Client: What surface does this binder cover? The target is a LysR family transcriptional regulator from Pseudomonadota: MNYLTHLRTFLDVYRSQSFSRAAEHLGITQPAASLHVQALEALVGEPLFIRRARGVTATGAADELAQSVGAHIDELETTLASYRSPRMTSLNASSETTV
The starting design is a 94-residue minibinder: SGPKEVTEAEFQEIKQEYAEKLKEKVGEEAAEAFDFFTEDGDEEELEEVLKNMKRKGILNAAAFLDIAVEYAEKFEDSEAIDVIKNIIERVLAQ

Here is the predicted structure of the unmutated complex.
């Protein structure tokens, strides 16, 4: 199981309340998003989402999981995104003091 | 009584069963639009697809209604049944 990928899928479903929108955001199929969440439900040992004829509702377990990991996942993504934008002052472009 | 709530695994099993019924009896375009309706609750996309099928003369509206209502009955979801019936009524009224 790829826990990081599955947790990210879970968070997108949790925040959007939609498997289809989460799948679109992640660039995966909706069946793949559903399988990612099912794998997490098996690991946690209880449902993370409850379904009716249409739509999705998060369980208390989902609330707890999102609260536990949400900020950590967001911080990782923010950190990685910062490496895509040049923001270093150029130490190599600085003038050096001579002897 | 409120609607029956099921797990994600149970939901996907039921959804797949009824998608196959819709594909066979009504057509793949209707089955795909119903899939989005069940996942997102988006009434407007389903209605537009069914209206286009009706305009093309390829919509089996009675079969769609029967299968979609049976799907919602698996969840005992009277609100979803009403929504489905209203969509079909609007499709047939154009």
């Amino acid at each position: 199981m790829n826990y990081l990928t599955h947790l990210r899928t879970f968070l997108d479903v949790y925040r959007s309340q939609s498997f289809s929108r989460a799948a679109e955001h992640l660039g995966i199929t909706q069946p793949a998003a559903s399988l990612h969440v099912q794998a997490l439900e098996a690991l946690v040992g209880e449902p993370l989402f409850i379904r009716r004829a249409r739509g999705v509702t998060a369980t208390g377990a989902a609330d707890e999981l999102a609260q536990s990991v949400g900020a950590h996942i967001d911080e990782l993504e923010t950190t990685l995104a910062s490496y895509r934008s040049p923001r270093m002052t150029s130490l190599n472009a600085s003038s050096e003091t001579t002897v | 009584s409120g609607p029956k709530e099921v797990t994600e695994a149970e939901f996907q099993e039921i959804k797949q069963e009824y998608a196959e019924k819709l594909k066979e009896k009504v057509g793949e375009e209707a089955a795909e639009a119903f899939d989005f309706f069940t996942e997102d609750g988006d009434e407007e996309e389903l209605e537009e697809v069914l209206k286009n099928m009706k305009r093309k003369g390829i919509l089996n509206a009675a079969a769609f209604l029967d299968i979609a209502v049976e799907y919602a009955e698996k969840f005992e979801d009277s609100e979803a049944i009403d929504v489905i019936k209203n969509i079909i009524e609007r499709v047939l009224a154009q």

Consultant: It covers a helical patch of the target around Phe19, Ser20, Gln30 and Ser34, plus a strand and loop bearing Arg51, Arg52 and Arg54. All structures and binding changes here are computational predictions, not observations.

Client: The first round changes binder Glu39 to Asp. The glutamate hydrogen-bonds to target Gln30 and forms a salt bridge with Arg51. Beneficial, detrimental or neutral?

Consultant: Predicted beneficial, so this becomes the working design. Asp39 keeps the bridge, rests against target Phe19 and hydrogen-bonds to both the backbone and side chain of Ser20. The shorter side chain probably places its carboxylate better among these donors.

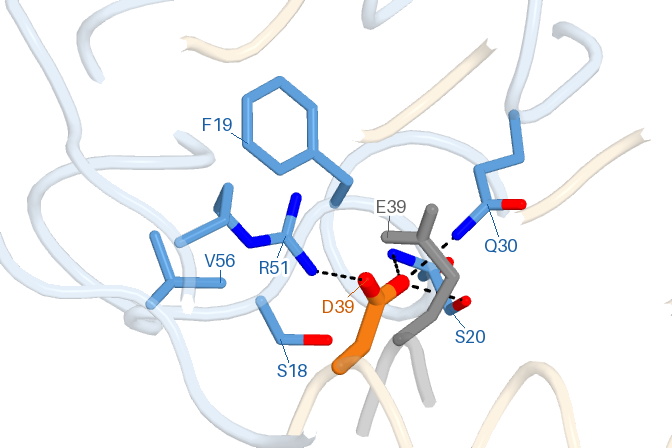
Binder Glu39 (gray) to Asp (orange), with target residues including Phe19, Ser20, Gln30 and Arg51 in blue. Dashes in these pictures mark polar contacts in a single prediction; some don't hold up in repeat predictions, and the text doesn't count them.

Client: Next come binder Pro3 to His, Glu8 to Asn, Asp77 to Ser and Ala80 to Glu. On the target, the proline touches Arg52, the glutamate bonds to Ser34 and Arg51, and the other two lie by Ala53. Is affinity better?

Consultant: No, predicted affinity is poorer, and the working design stays. Binder Glu80 gains a salt bridge to target Arg54, but Asn8 trades its bridge to target Arg51 for a hydrogen bond and releases Ser34. That may outweigh the gain, though no change is isolated.

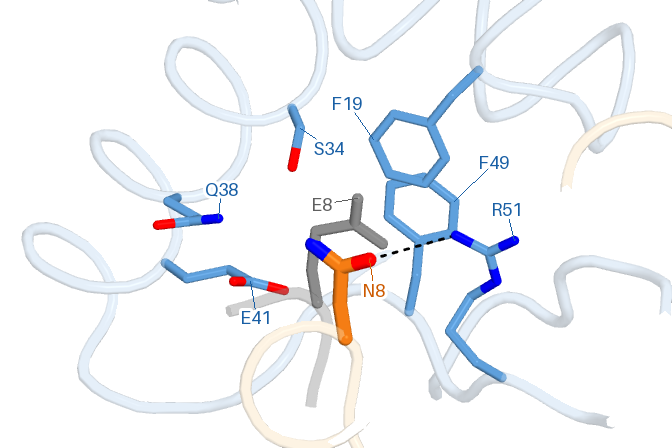
Binder Glu8 to Asn, near target Phe19, Ser34 and Arg51.

Client: What is the expected outcome of binder Glu79 to Gln, in helix 5, with no lasting target contact?

Consultant: Probably unchanged binding, so it is not kept. Glutamine makes no lasting contact either, suggesting this charge matters little.

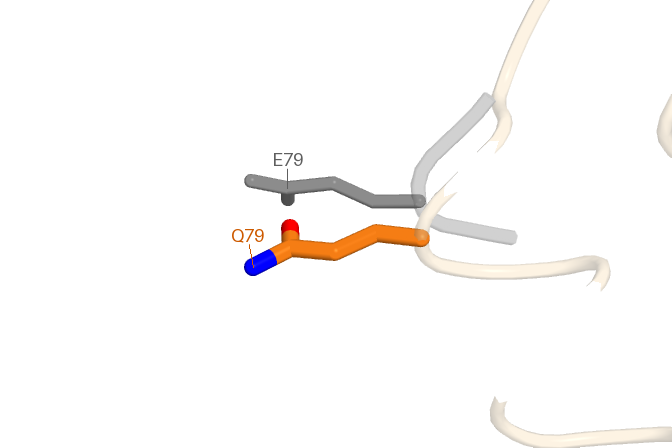
Binder Glu79 to Gln, with no target residue near enough to draw.

Client: Now binder Gln16 to Glu, Asp40 to Thr, Ile84 to Leu and Leu92 to Lys. Only Asp40 engages the target, pairing with its Arg21. Does the grip weaken or strengthen?

Consultant: It strengthens in the model, and all four enter the working design. Thr40 touches target Arg21 without the salt bridge, while binder Gln12 gains a hydrogen bond to target Ser34. These contacts do not clearly explain the improvement.

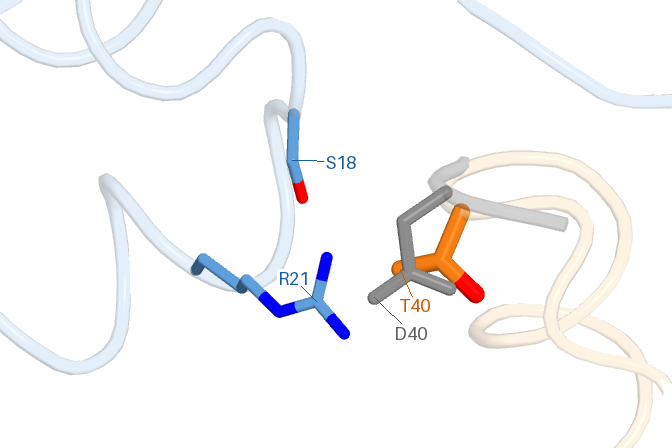
Binder Asp40 to Thr, beside target Ser18 and Arg21.

Client: Take binder Glu8 to Met, Phe11 to Pro, Phe36 to Tyr and Asp39 to Pro. Phe36 lies against target Ser20, and the others all contact target Arg51. Is affinity lost?

Consultant: Yes, the predicted loss is large, with no reliable binding arrangement. Two acidic partners of target Arg51 disappear, and prolines may disrupt binder helices 1 and 2.

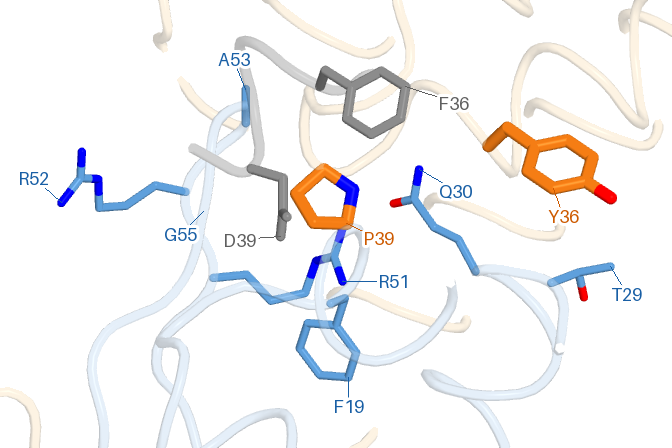
Binder Asp39 to Pro and Phe36 to Tyr, with target Phe19, Gln30 and Arg51.

Client: Should binder Ala9 to Val go forward? The alanine, in helix 1, only grazes target Gln38.

Consultant: It is optional, as predicted binding seems unaffected, and Ala9 stays. Valine sits more fully against target Gln38, but nonpolar contact with that polar side chain apparently adds little.

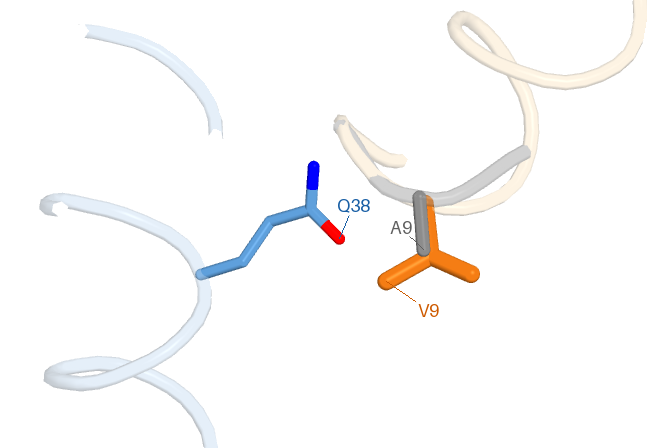
Binder Ala9 to Val, beside target Gln38.

Client: How would you label binder Glu8 to Lys? The glutamate touches target Phe19 and Gln38 and bonds to Ser34 and Arg51.

Consultant: Strongly detrimental in the prediction, which cannot place the binder with confidence. Lysine probably turns attraction to target Arg51 into repulsion.

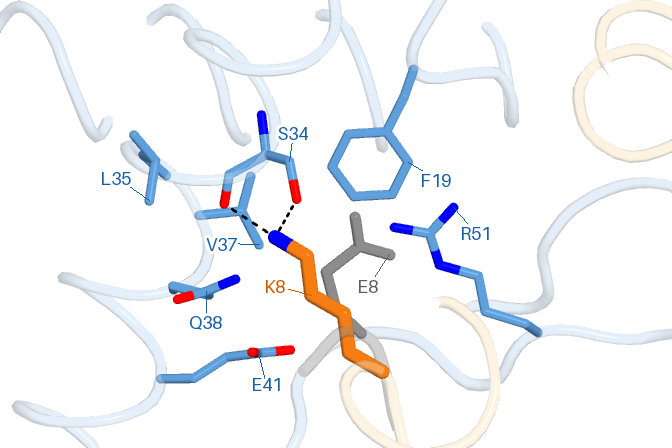
Binder Glu8 to Lys, near target Phe19, Ser34, Gln38 and Arg51.

Client: Do binder Glu8 to Tyr, Ala9 to Gly and Glu45 to Leu give better affinity? Glu8 pairs with target Arg51, Ala9 brushes target Gln38, and Glu45 has no regular partner.

Consultant: No, computed affinity is far poorer, and no convincing complex emerges. Tyrosine may be too bulky here, and flexible glycine may loosen helix 1, but their effects cannot be separated.

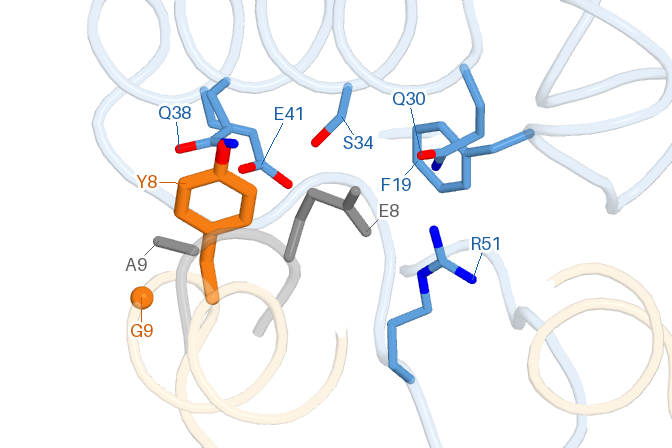
Binder Glu8 to Tyr and Ala9 to Gly, overlaid on the earlier pose near target Phe19, Gln38 and Arg51.

Client: Consider binder Thr7 to Ser, Phe11 to Tyr, Glu16 to Gln and Asp39 to Glu. On the target, the threonine touches Pro47, the phenylalanine Arg51, and the aspartate Ser18 through Ser20 plus Arg51; the glutamate is free. What is expected?

Consultant: Probably much diminished binding, with no dependable placement. Restoring Glu39 undoes an earlier gain, but the starting design docks with that residue, so the other changes may contribute.

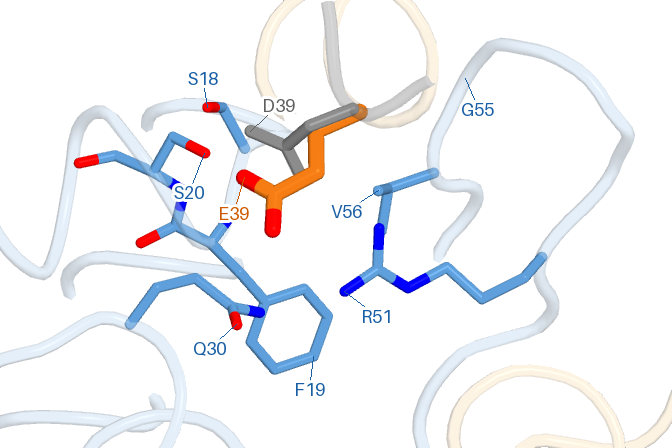
Binder Asp39 to Glu, overlaid on the earlier pose near target Phe19, Ser20 and Arg51.

Client: Do binder Glu8 to His, Thr40 to Glu and Glu45 to Gln weaken or strengthen the grip? Glu8 bonds to target Ser34 and Arg51, Thr40 touches target Arg21, and Glu45 has no steady contact.

Consultant: They strengthen the predicted grip, and all three join the working design. His8 nestles against target Phe19 and Phe49, hydrogen-bonds to Ser34 and Arg51, and makes a backbone hydrogen bond with Phe49. Binder Glu40 hydrogen-bonds to target Ser18 and bridges to Arg21, which binder Gln45 just brushes. A compact polar ring and a longer acid plausibly both help, though neither is tested alone.

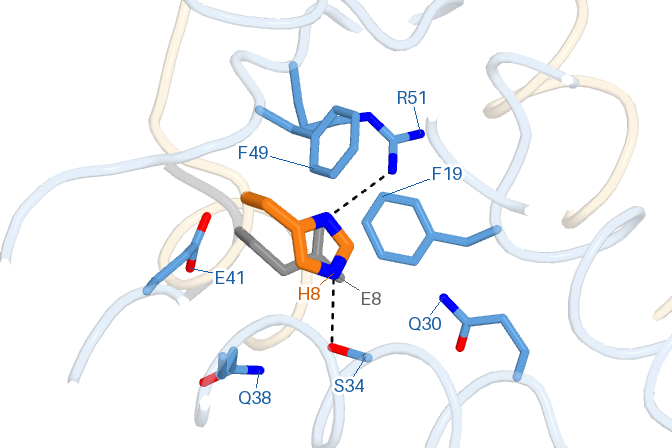
Binder Glu8 to His, among target Phe19, Ser34, Phe49 and Arg51.

Client: Next are binder Glu5 to Gln, Ala9 to Gly, Glu40 to Tyr and Phe75 to Ile. Their respective target contacts are Ile50 and Arg52; Gln38; Ser18 and Arg21; and Arg52 and Ala53. Does this variant lose affinity?

Consultant: Yes, heavily by prediction, leaving no trustworthy pose. Removing two acids near target arginines could contribute, as could losing the aromatic ring against the target loop.

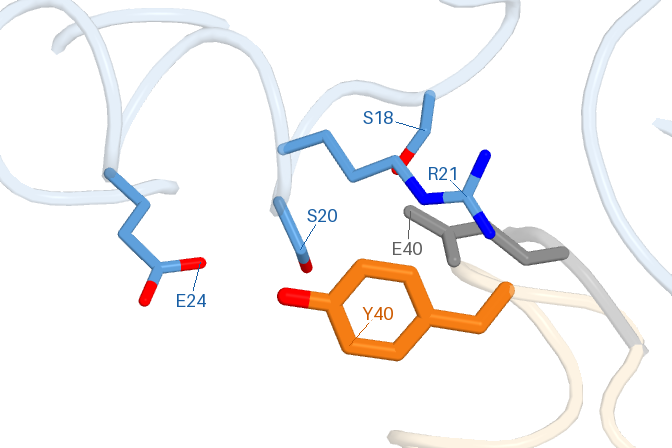
Binder Glu40 to Tyr, near target Ser18, Arg21 and Glu24.

Client: Should binder Asp39 to Thr be carried forward? The aspartate bonds to the backbone of target Phe19 and Ser20 and pairs with Arg51.

Consultant: No, it seems to undermine predicted binding severely, and the binder's position becomes uncertain. A neutral, branched threonine presumably cannot replace a carboxylate that accepts several hydrogen bonds while balancing an arginine.

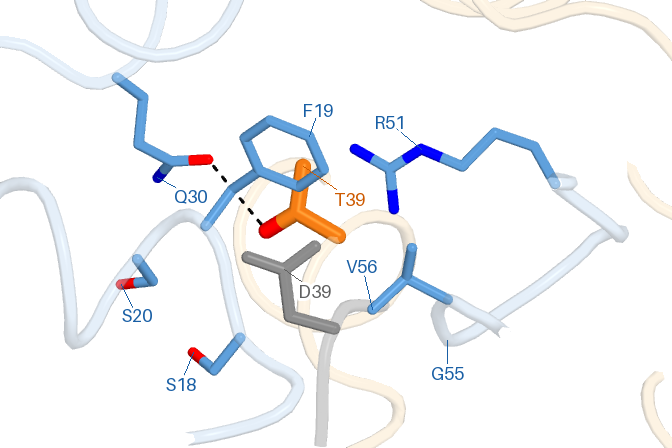
Binder Asp39 to Thr, near target Phe19, Ser20 and Arg51.

Client: Is affinity better with binder Glu5 to Leu, Glu16 to Met, Glu40 to Asp and Glu79 to Asp? In order, these touch target Ile50 and Arg52, graze Pro31, bond to Ser18 and Arg21, and graze Arg54.

Consultant: No, modelled affinity is far poorer. Leu5 only skims the target, Met16 and Asp79 lack lasting contacts, and Asp40 keeps target Arg21 but loses Ser18. Looser contact at binder positions 5 and 40 is a possible cause.

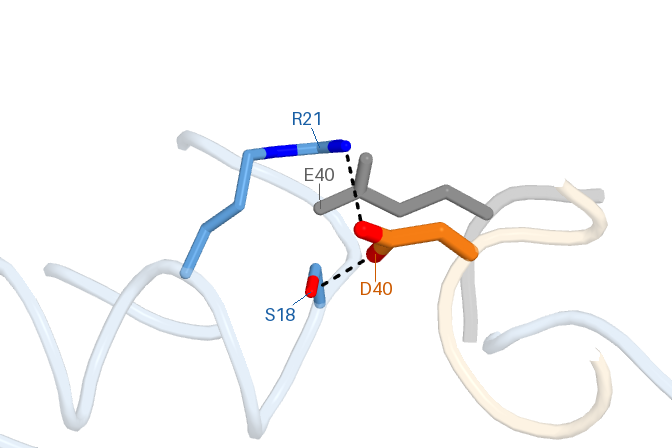
Binder Glu40 to Asp, beside target Ser18 and Arg21.

Client: What should I expect from binder Thr7 to Ser, Phe11 to Tyr and Phe36 to Asn? The first touches target Pro47, the second Arg51, and the third Ser20, Arg21 and Glu24.

Consultant: Probably greatly diminished binding. Tyr11 adds a hydrogen bond to target Arg51, but binder Ser7 leaves target Pro47, and binder Asn36 hardly reaches target Ser20. The lost packing likely outweighs the new bond.

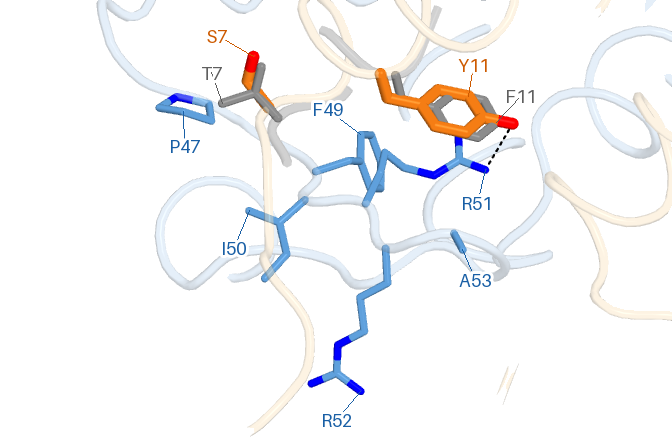
Binder Phe11 to Tyr and Thr7 to Ser, near target Pro47, Phe49 and Arg51.

Client: Now binder Ala9 to Tyr, Glu16 to Tyr and Glu40 to Leu. These respectively touch target Gln38, brush Pro31, and bond to Ser18 and Arg21. Weaker or stronger grip?

Consultant: Much weaker, as computed. Tyr9 still meets target Gln38, but Leu40 cannot make the glutamate's polar bonds. Binder His8 also loses its backbone bond, and Phe36 some packing, suggesting a wider disturbance.

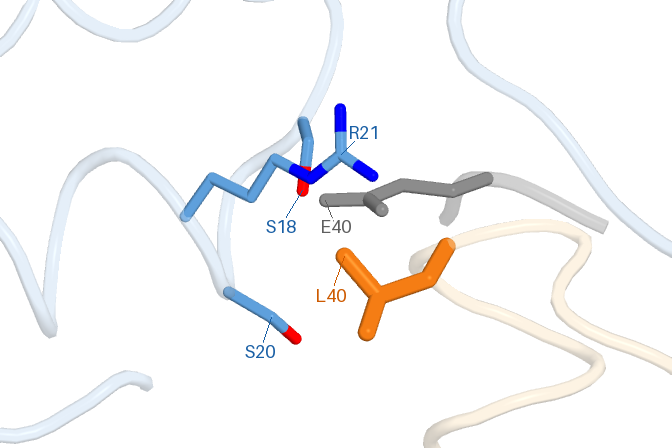
Binder Glu40 to Leu, near target Ser18, Ser20 and Arg21.

Client: Is affinity lost with binder Glu5 to Tyr, Phe36 to Tyr, Asp39 to Val and Val83 to Gln? The first touches target Ile50 and Arg52, the middle two share Ser20, and the last grazes Arg54.

Consultant: Yes, a large loss is predicted, without a credible pose. Removing the Asp39 carboxylate is the likeliest cause, given the result with threonine alone.

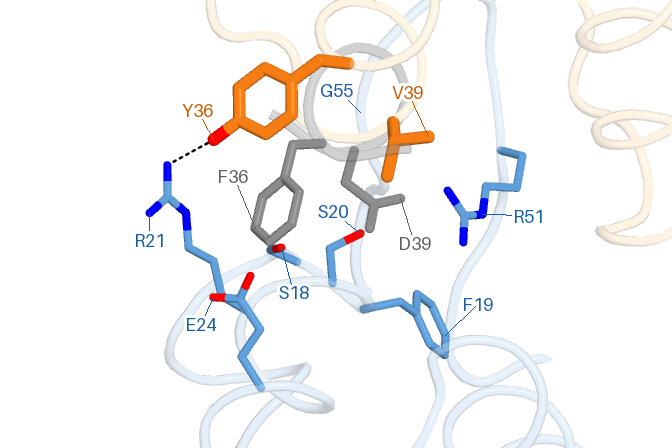
Binder Asp39 to Val and Phe36 to Tyr, near target Ser20, Glu24 and Arg51.

Client: Should binder Phe11 to Trp be adopted? Its ring lies against target Arg51.

Consultant: No, it seems to undermine binding in the model. Tryptophan touches the same arginine, so the contacts leave this unexplained; the larger ring may fit less comfortably.

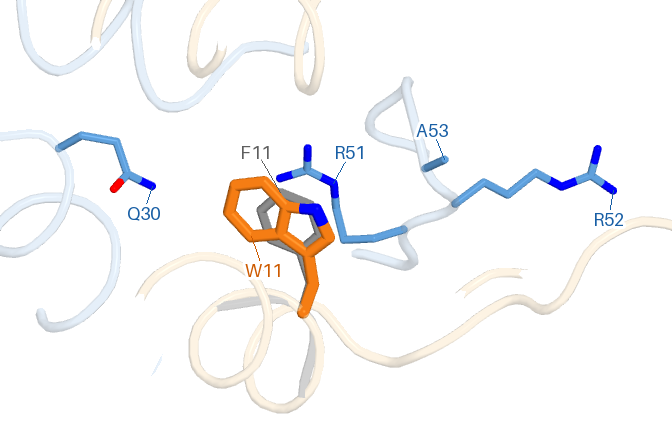
Binder Phe11 to Trp, near target Gln30 and Arg51.

Client: Binder Phe36 to Tyr alters the ring covering target Ser20, Arg21 and Glu24. Beneficial, detrimental or neutral?

Consultant: Neutral by prediction, so Phe36 stays. Tyrosine keeps much of the packing and hydrogen-bonds to target Glu24 and the Ser20 backbone. Those bonds may merely repay the cost of taking its hydroxyl out of water.

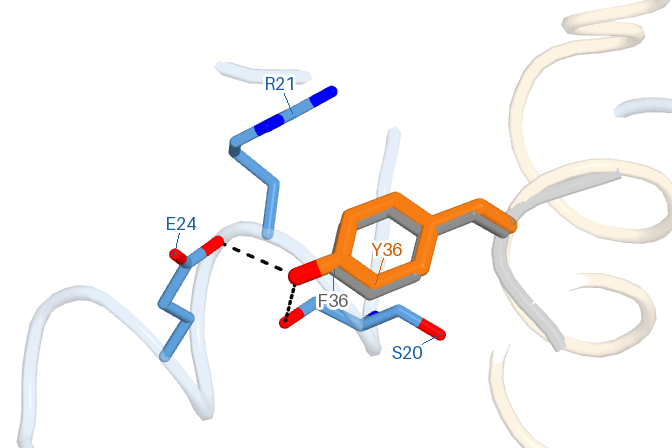
Binder Phe36 to Tyr, beside target Ser20, Arg21 and Glu24.

Client: Do binder Pro3 to Ala, Ala9 to Ile, Asp35 to Phe and Glu43 to Gln improve affinity? The proline is now free; the others respectively touch target Gln38, skim Ser20 and pair with Arg54.

Consultant: No, expected affinity is far poorer. Ile9 still touches target Gln38, binder Ala3 and Phe35 make only glancing contacts, and Gln43 loses the salt bridge. That loss may matter, though it is not isolated.

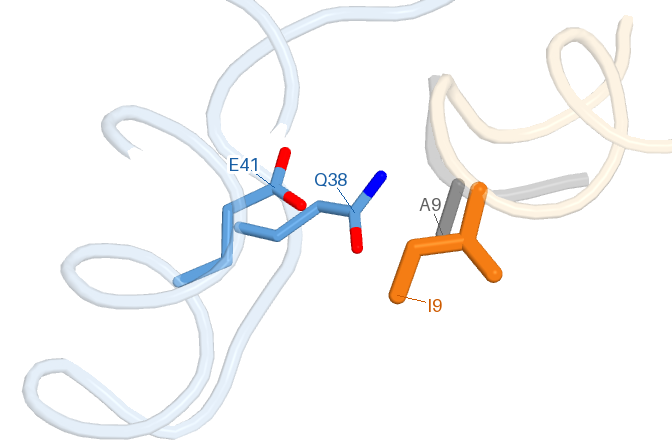
Binder Ala9 to Ile, near target Gln38 and Glu41.

Client: Which design is best overall?

Consultant: The working design from round ten, predicted to bind far better than the start. It carries His8, Glu16, Asp39, Glu40, Gln45, Leu84 and Lys92: SGPKEVTHAEFQEIKEEYAEKLKEKVGEEAAEAFDFFTDEGDEEQLEEVLKNMKRKGILNAAAFLDIAVEYAEKFEDSEAIDVLKNIIERVKAQ

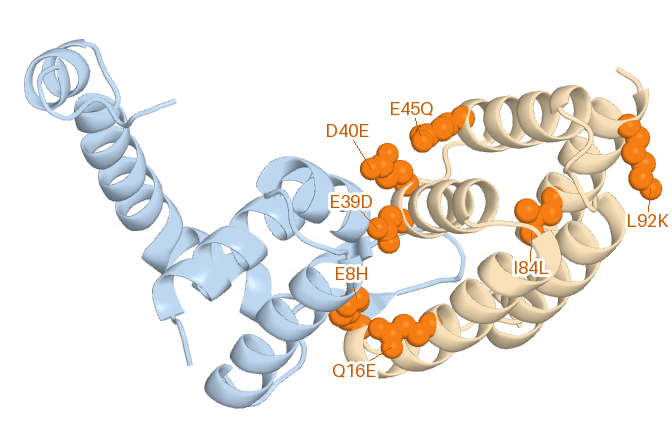
The whole final complex, with the target pale blue, the binder pale orange and side chains differing from the start as orange spheres.

Client: What does this target want from a binder?

Consultant: The predictions most clearly favor aspartate at binder position 39, where a short acid links the backbone of target Phe19 and Ser20 with Arg51. They favor phenylalanine at 11 against that arginine, and phenylalanine or tyrosine at 36 over target Ser20. Less certainly, because the evidence comes from grouped changes, they favor histidine at 8 between target Ser34 and Arg51, and glutamates at 40 and 43 facing target Arg21 and Arg54.

They argue against replacing binder Asp39, putting lysine at 8 or enlarging 11 to tryptophan, and suggest caution with proline or glycine in the contacting helices. Acids appear useful when their length suits the site, and an extra contact alone need not improve predicted binding.